User: How does this 79-residue minibinder sit on its target, a response regulator transcription factor from Aeromonas?

Target, possibly one domain of the protein: MIAGAKNAHEVDRKDLLSALSDREMSVLLQICQGHTNKQIAESMLLSEKTVSTYKSRLMQKLNVTTMVDLISLAKRQELL

Starting design: SRKEEIARLSGEFEDLILAQPLSDEVFDRIPEALSLVVRASRFGDEDAKRRAIAAYDVVAKHARERAKRIYERLLELLQ

In silico complex, binder last:
Amino acid sequence: MIAGAKNAHEVDRKDLLSALSDREMSVLLQICQGHTNKQIAESMLLSEKTVSTYKSRLMQKLNVTTMVDLISLAKRQELL
Amino acid sequence: SRKEEIARLSGEFEDLILAQPLSDEVFDRIPEALSLVVRASRFGDEDAKRRAIAAYDVVAKHARERAKRIYERLLELLQ
């Protein structure tokens, strides 16, 4: 999909992505790569508890409540 | 052992801090502060020790009193 053809819903979601912190974005990108919390924790030198908290924070900012919705958003925003 | 106590206290500190509503700026400093403690304890890295103390000043301003005392104990164990 060409960026200039997005509908208003997708544009609103892209604005929400800009609100993510650098670490939240890093966690999101690793989720998109199919990494587990354990793999993300090892990569970022974090505990799994901290990774889970980053996931909760980024999901709240993106207004999604399920991993299915998060992955769907990521695909629509071409993060996969 | 000393390393085991550091690991235990680091987990307890993390649990207390993660229970707080923290801004992005403060929250992002927590992994840095804990990573420096671990690096200093495993490798004897004096620069990591100094940076852990400096990182504590930022995190501690927003931490509840119990979490502050746990982190101060962690820093004592590095000496």

Advisor: Every structure and outcome here is a model's prediction, untested by experiment. On binder helix 1, E14 hydrogen-bonds to target S47 and T50, D15 forms a salt bridge with target K49, and L18 rests against target K49 and T53. The backbone of binder loop residue L22 bonds to target R57.

On binder helix 2, D24 pairs with target R57 and K61, close to the target's E24. Binder F27 lies against target T53, Y54 and R57, binder D28 meets target R23 and Y54, and binder P31 sits by target L46 and Y54.

User: What does S35->Y do?

Advisor: It is predicted to bind more tightly and becomes the baseline. The serine on helix 2 only grazes target L45, whereas tyrosine packs against it, plausibly burying more nonpolar surface.

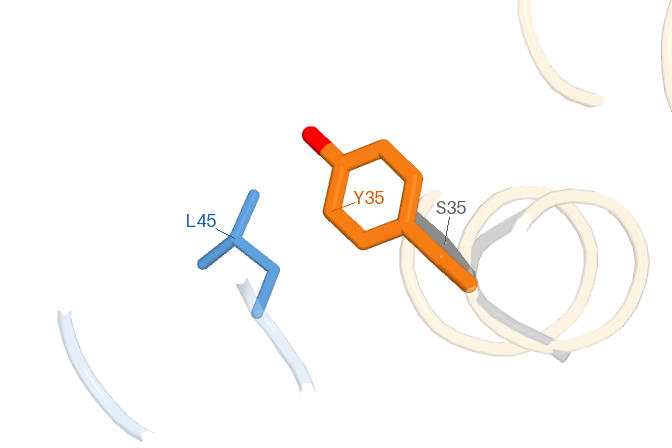
S35->Y beside target L45, with the old side chain gray, the new one orange and the target residue blue. Throughout, dashed lines are the polar contacts of just the one model drawn; a bond that most other predictions lack is treated as absent in the text.

User: And D15->I + F27->N?

Advisor: Predicted binding is far weaker, so the baseline stays. The variant has no reliable placement. Losing the charge facing target K49 or the ring against target T53, Y54 and R57 could each be responsible.

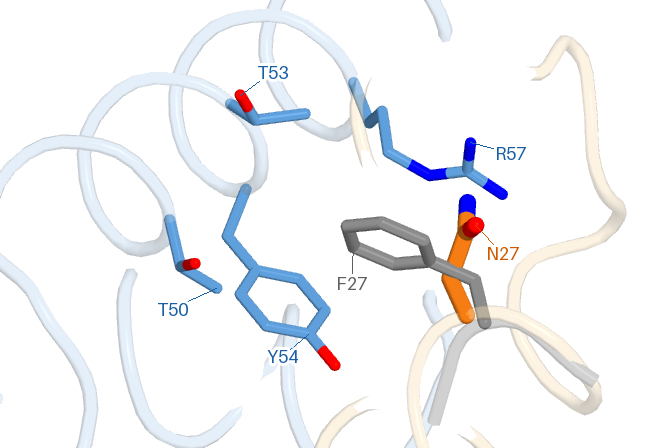
F27->N, overlaid on the earlier pose, with target T50, T53, Y54 and R57.

User: How about L22->W + D28->V?

Advisor: This ranks far lower, and its position on the target is uncertain. Valine cannot make binder D28's hydrogen bonds to target S21 and Y54. Tryptophan might also disturb the loop whose backbone holds target R57.

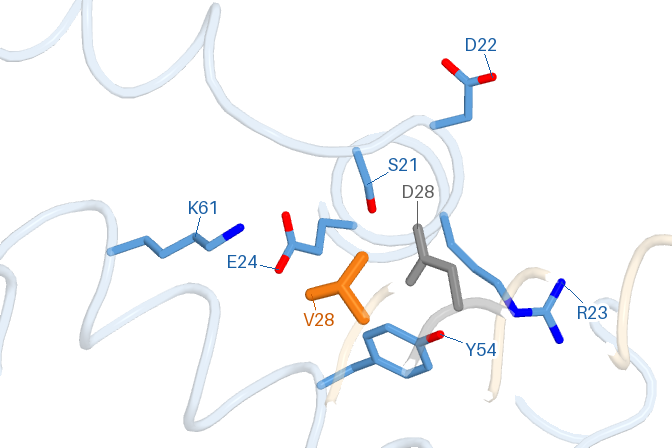
D28->V with target S21, R23 and Y54.

User: What comes of D24->S + P31->M?

Advisor: Predicted affinity is much higher, and both edits enter the baseline. Serine trades the salt bridges and a like-charge neighbor for hydrogen bonds to target E24, R57 and K61. Methionine, long and flexible, settles against target L46 and T50, which the baseline's proline only brushes. Binder E14 also gains contact with target L46 and S47. This step cannot divide the credit between the edits.

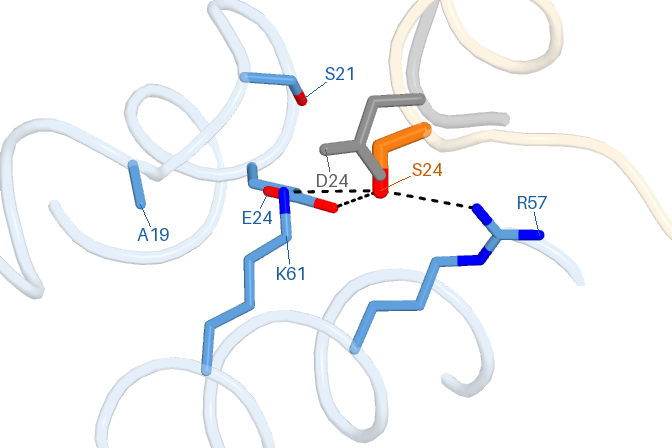
D24->S among target E24, R57 and K61.

User: How does L18->P + D28->E fare?

Advisor: The calculation strongly disfavors it and finds no dependable pose. Proline removes the leucine lying against target K49, T50 and T53 and may distort helix 1. Glutamate keeps the charge but may be too long for aspartate's bonds to target S21, Y54 and the backbone of D22 and R23.

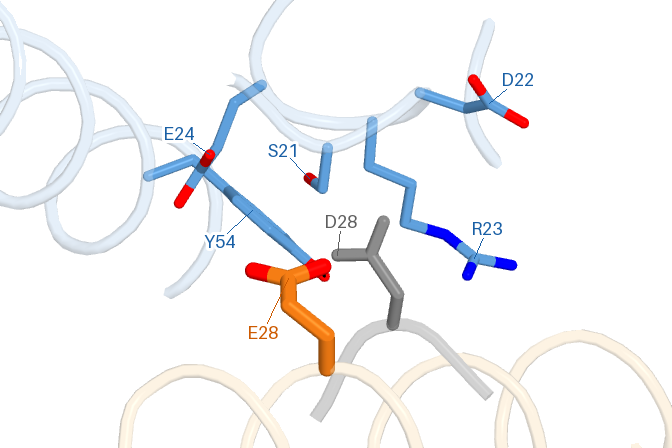
D28->E near target S21, D22, R23 and Y54.

User: What about E32->Q + R42->M?

Advisor: It is predicted to bind far more weakly. Binder E32's salt bridge to target R23 becomes a hydrogen bond, and position 42 loses its faint contact with target L45. The lost charge pairing is a plausible cause, though neither edit is isolated.

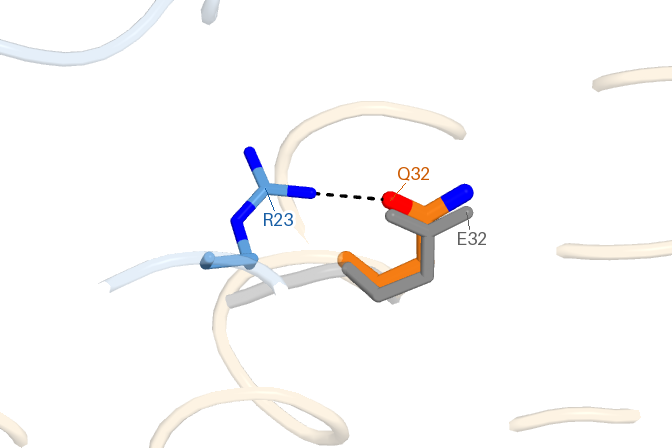
E32->Q beside target R23.

User: And D28->S + Y35->F?

Advisor: That step ranks much lower. Phenylalanine keeps tyrosine's packing on target M44 and L45. Serine still bonds to target S21, but not to target Y54 or the D22 and R23 backbone, and binder S24 lets go of target K61. The contacts point toward position 28 without proving it.

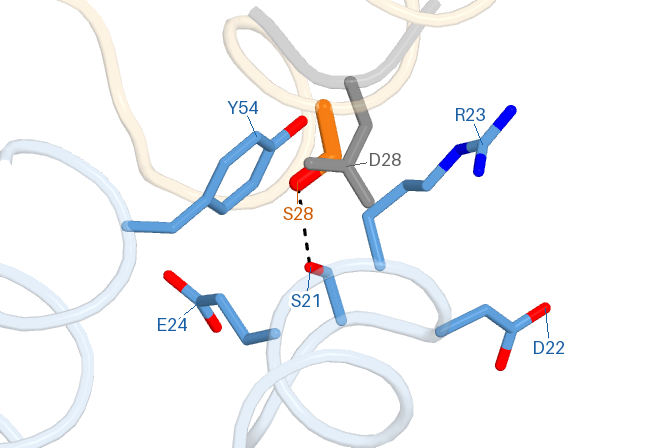
D28->S with target S21, D22, R23 and Y54.

User: What happens with R64->N?

Advisor: Predicted binding is essentially unchanged, and the edit is not kept. Neither side chain at this binder loop position has lasting contact with the target.

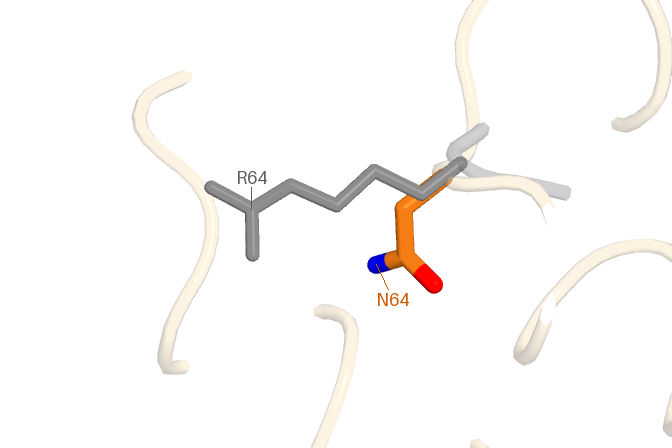
R64->N, with no target residue near enough to draw.

User: What does R29->Q + Y35->S do?

Advisor: It is favored by the calculation and becomes the baseline. Binder position 29 makes no steady contact either way. The restored serine gives up packing on target M44 and L45 but hydrogen-bonds to target R23 and the M44 backbone, while binder R39 and F43 now cover target L45. Since tyrosine ranks higher in the starting design, the preference here may depend on the surrounding edits.

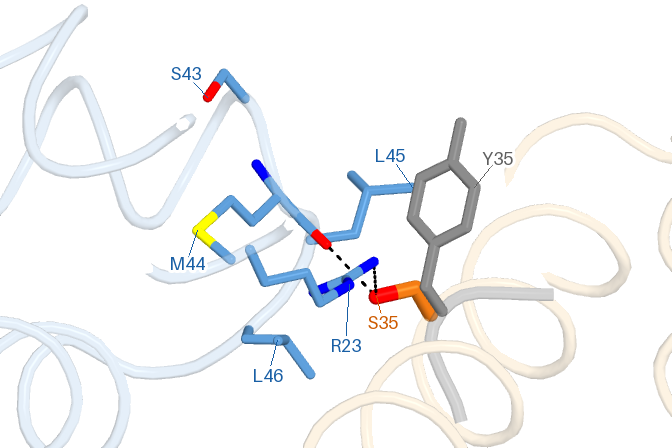
Y35->S near target R23, M44 and L45.

User: How about S24->I + D28->W?

Advisor: Predicted affinity is far lower. Isoleucine lies against target Y54, R57, L58 and K61, and tryptophan against target R23, M44 and Y54, but the hydrogen bonds at both positions vanish. Binder E14 and M31 also leave target L46, and binder S35 loses its bond to target R23. The new packing, and a salt bridge from binder E25 to target K61, apparently cannot compensate.

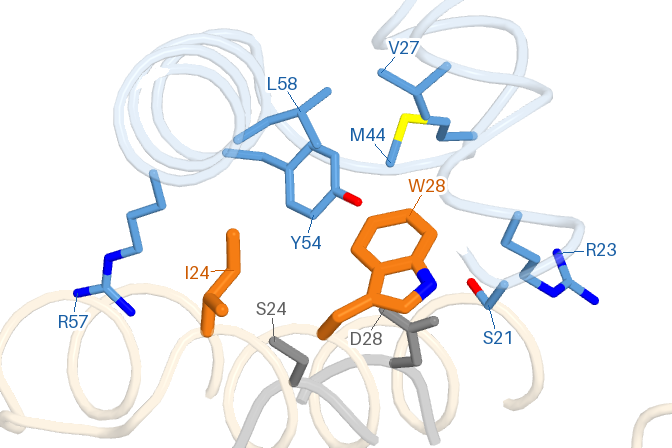
S24->I + D28->W with target R23, M44, Y54, R57 and L58.

User: And S24->T?

Advisor: It ranks lower. Serine's hydrogen bonds to target E24 and K61 give way to glancing contacts. Binder D28 gains packing on target Y54 but loses the backbone of target D22 and R23. Threonine's extra methyl may shift this polar cluster out of alignment.

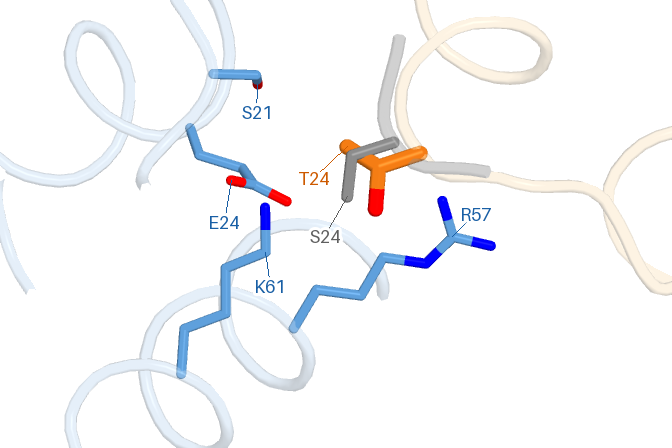
S24->T among target S21, E24, R57 and K61.

User: What comes of D28->Y?

Advisor: Predicted binding is weaker. Tyrosine spreads over target R23, E24, Y54 and R57 and bonds to that glutamate. However, aspartate's hydrogen bonds disappear, as do those of binder S24, suggesting that this patch rewards precise polar contacts over bulk.

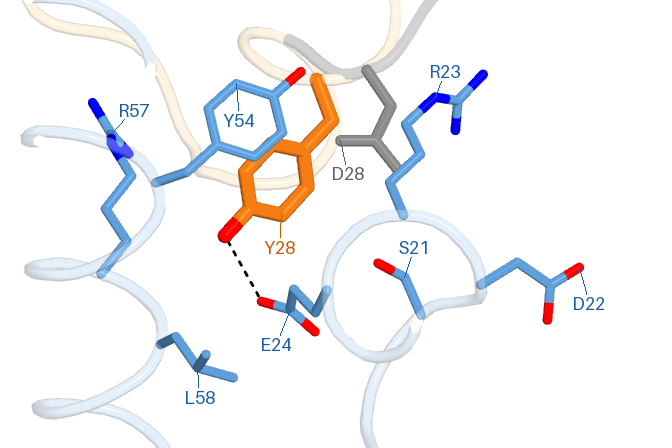
D28->Y with target R23, E24, Y54 and R57.

User: How does F27->V fare?

Advisor: It ranks about level, and the baseline keeps phenylalanine. Valine only skims target Y54 and R57 and no longer reaches target T53. The backbone bond to target R57 passes from binder L22 to L18, and some packing on target K49 and L46 is lost. The contacts do not explain why this costs so little.

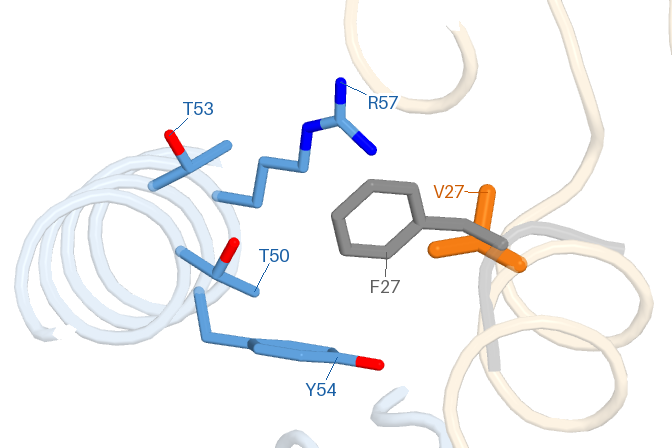
F27->V near target T53, Y54 and R57.

User: What about S24->D + Q29->R?

Advisor: Predicted affinity is about the same, so the baseline stands. Aspartate again sits near the negative target E24, but both it and binder D28 form salt bridges with target R57, perhaps offsetting the repulsion and the contacts lost by binder L18 and L22. Position 29 remains uninvolved.

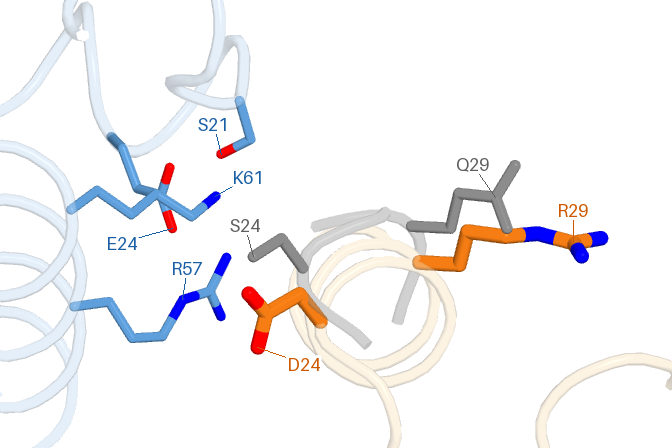
S24->D + Q29->R with target E24, R57 and K61.

User: And S24->D + L74->M?

Advisor: The calculation has no clear preference, and neither edit is kept. Aspartate again pairs with target R57 beside target E24, while position 74, on binder helix 4, has no steady target contact. These reversions suggest that M31 supplies much of the gain from D24->S + P31->M, though it is never tried alone.

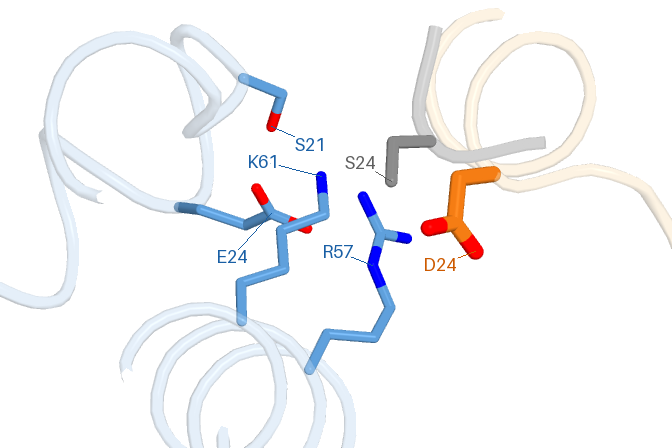
S24->D among target S21, E24, R57 and K61.

User: What does S23->D + M31->W do?

Advisor: It is predicted to bind much more weakly. Binder loop position 23 only brushes target R57 before and after. Tryptophan keeps methionine's contacts with target L46 and T50 and adds target Y54, but binder E14, S35 and F43 lose their holds on target L46, M44 and L45, respectively. The large ring may wedge the surfaces apart, though the aspartate could contribute.

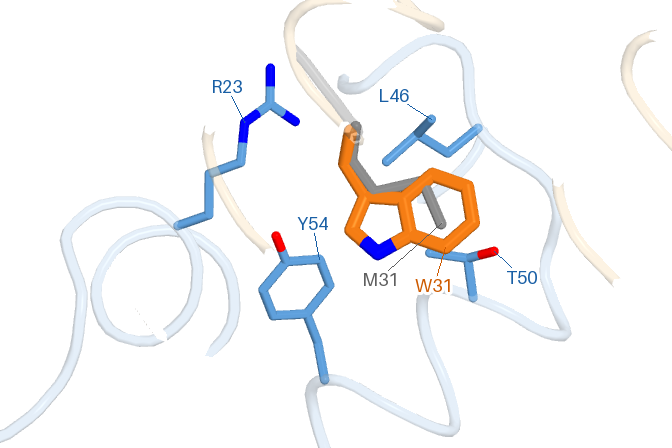
M31->W with target L46, T50 and Y54.

User: Which design is best overall?

Advisor: The one carrying D24->S + R29->Q + P31->M, with position 35 back at serine. Its predicted binding is far stronger than the starting design's, and its interface is modelled with confidence.

Final design: SRKEEIARLSGEFEDLILAQPLSSEVFDQIMEALSLVVRASRFGDEDAKRRAIAAYDVVAKHARERAKRIYERLLELLQ

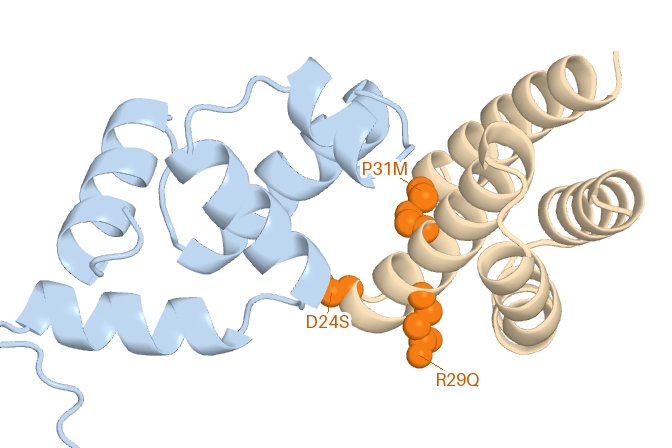
The final complex, target pale blue and binder pale orange, with side chains that differ from the start as orange spheres.

User: What does this target want from a binder?

Advisor: The predictions favor short polar side chains facing target S21 through E24. The clearest case is binder D28, which bonds to target S21, Y54 and the D22 and R23 backbone. Every variant replacing it ranks lower, although only tyrosine is tried alone. Binder position 24 suits serine or aspartate, while threonine is disfavored, as is the pair containing isoleucine.

Around target L45 and L46, the predictions favor nonpolar cover from a flexible methionine at binder position 31, alongside binder L34, V38, R39 and F43. Position 35 can take serine or tyrosine depending on context, and position 27 tolerates valine.

The favored design also keeps acidic binder residues, D15 facing target K49, E32 facing target R23, and E14 bonded to target S47 and T50, with binder L18 packed nearby. On the less certain evidence of paired edits, the predictions argue against neutralizing binder D15 or E32, or placing proline at 18, asparagine at 27 or tryptophan at 31.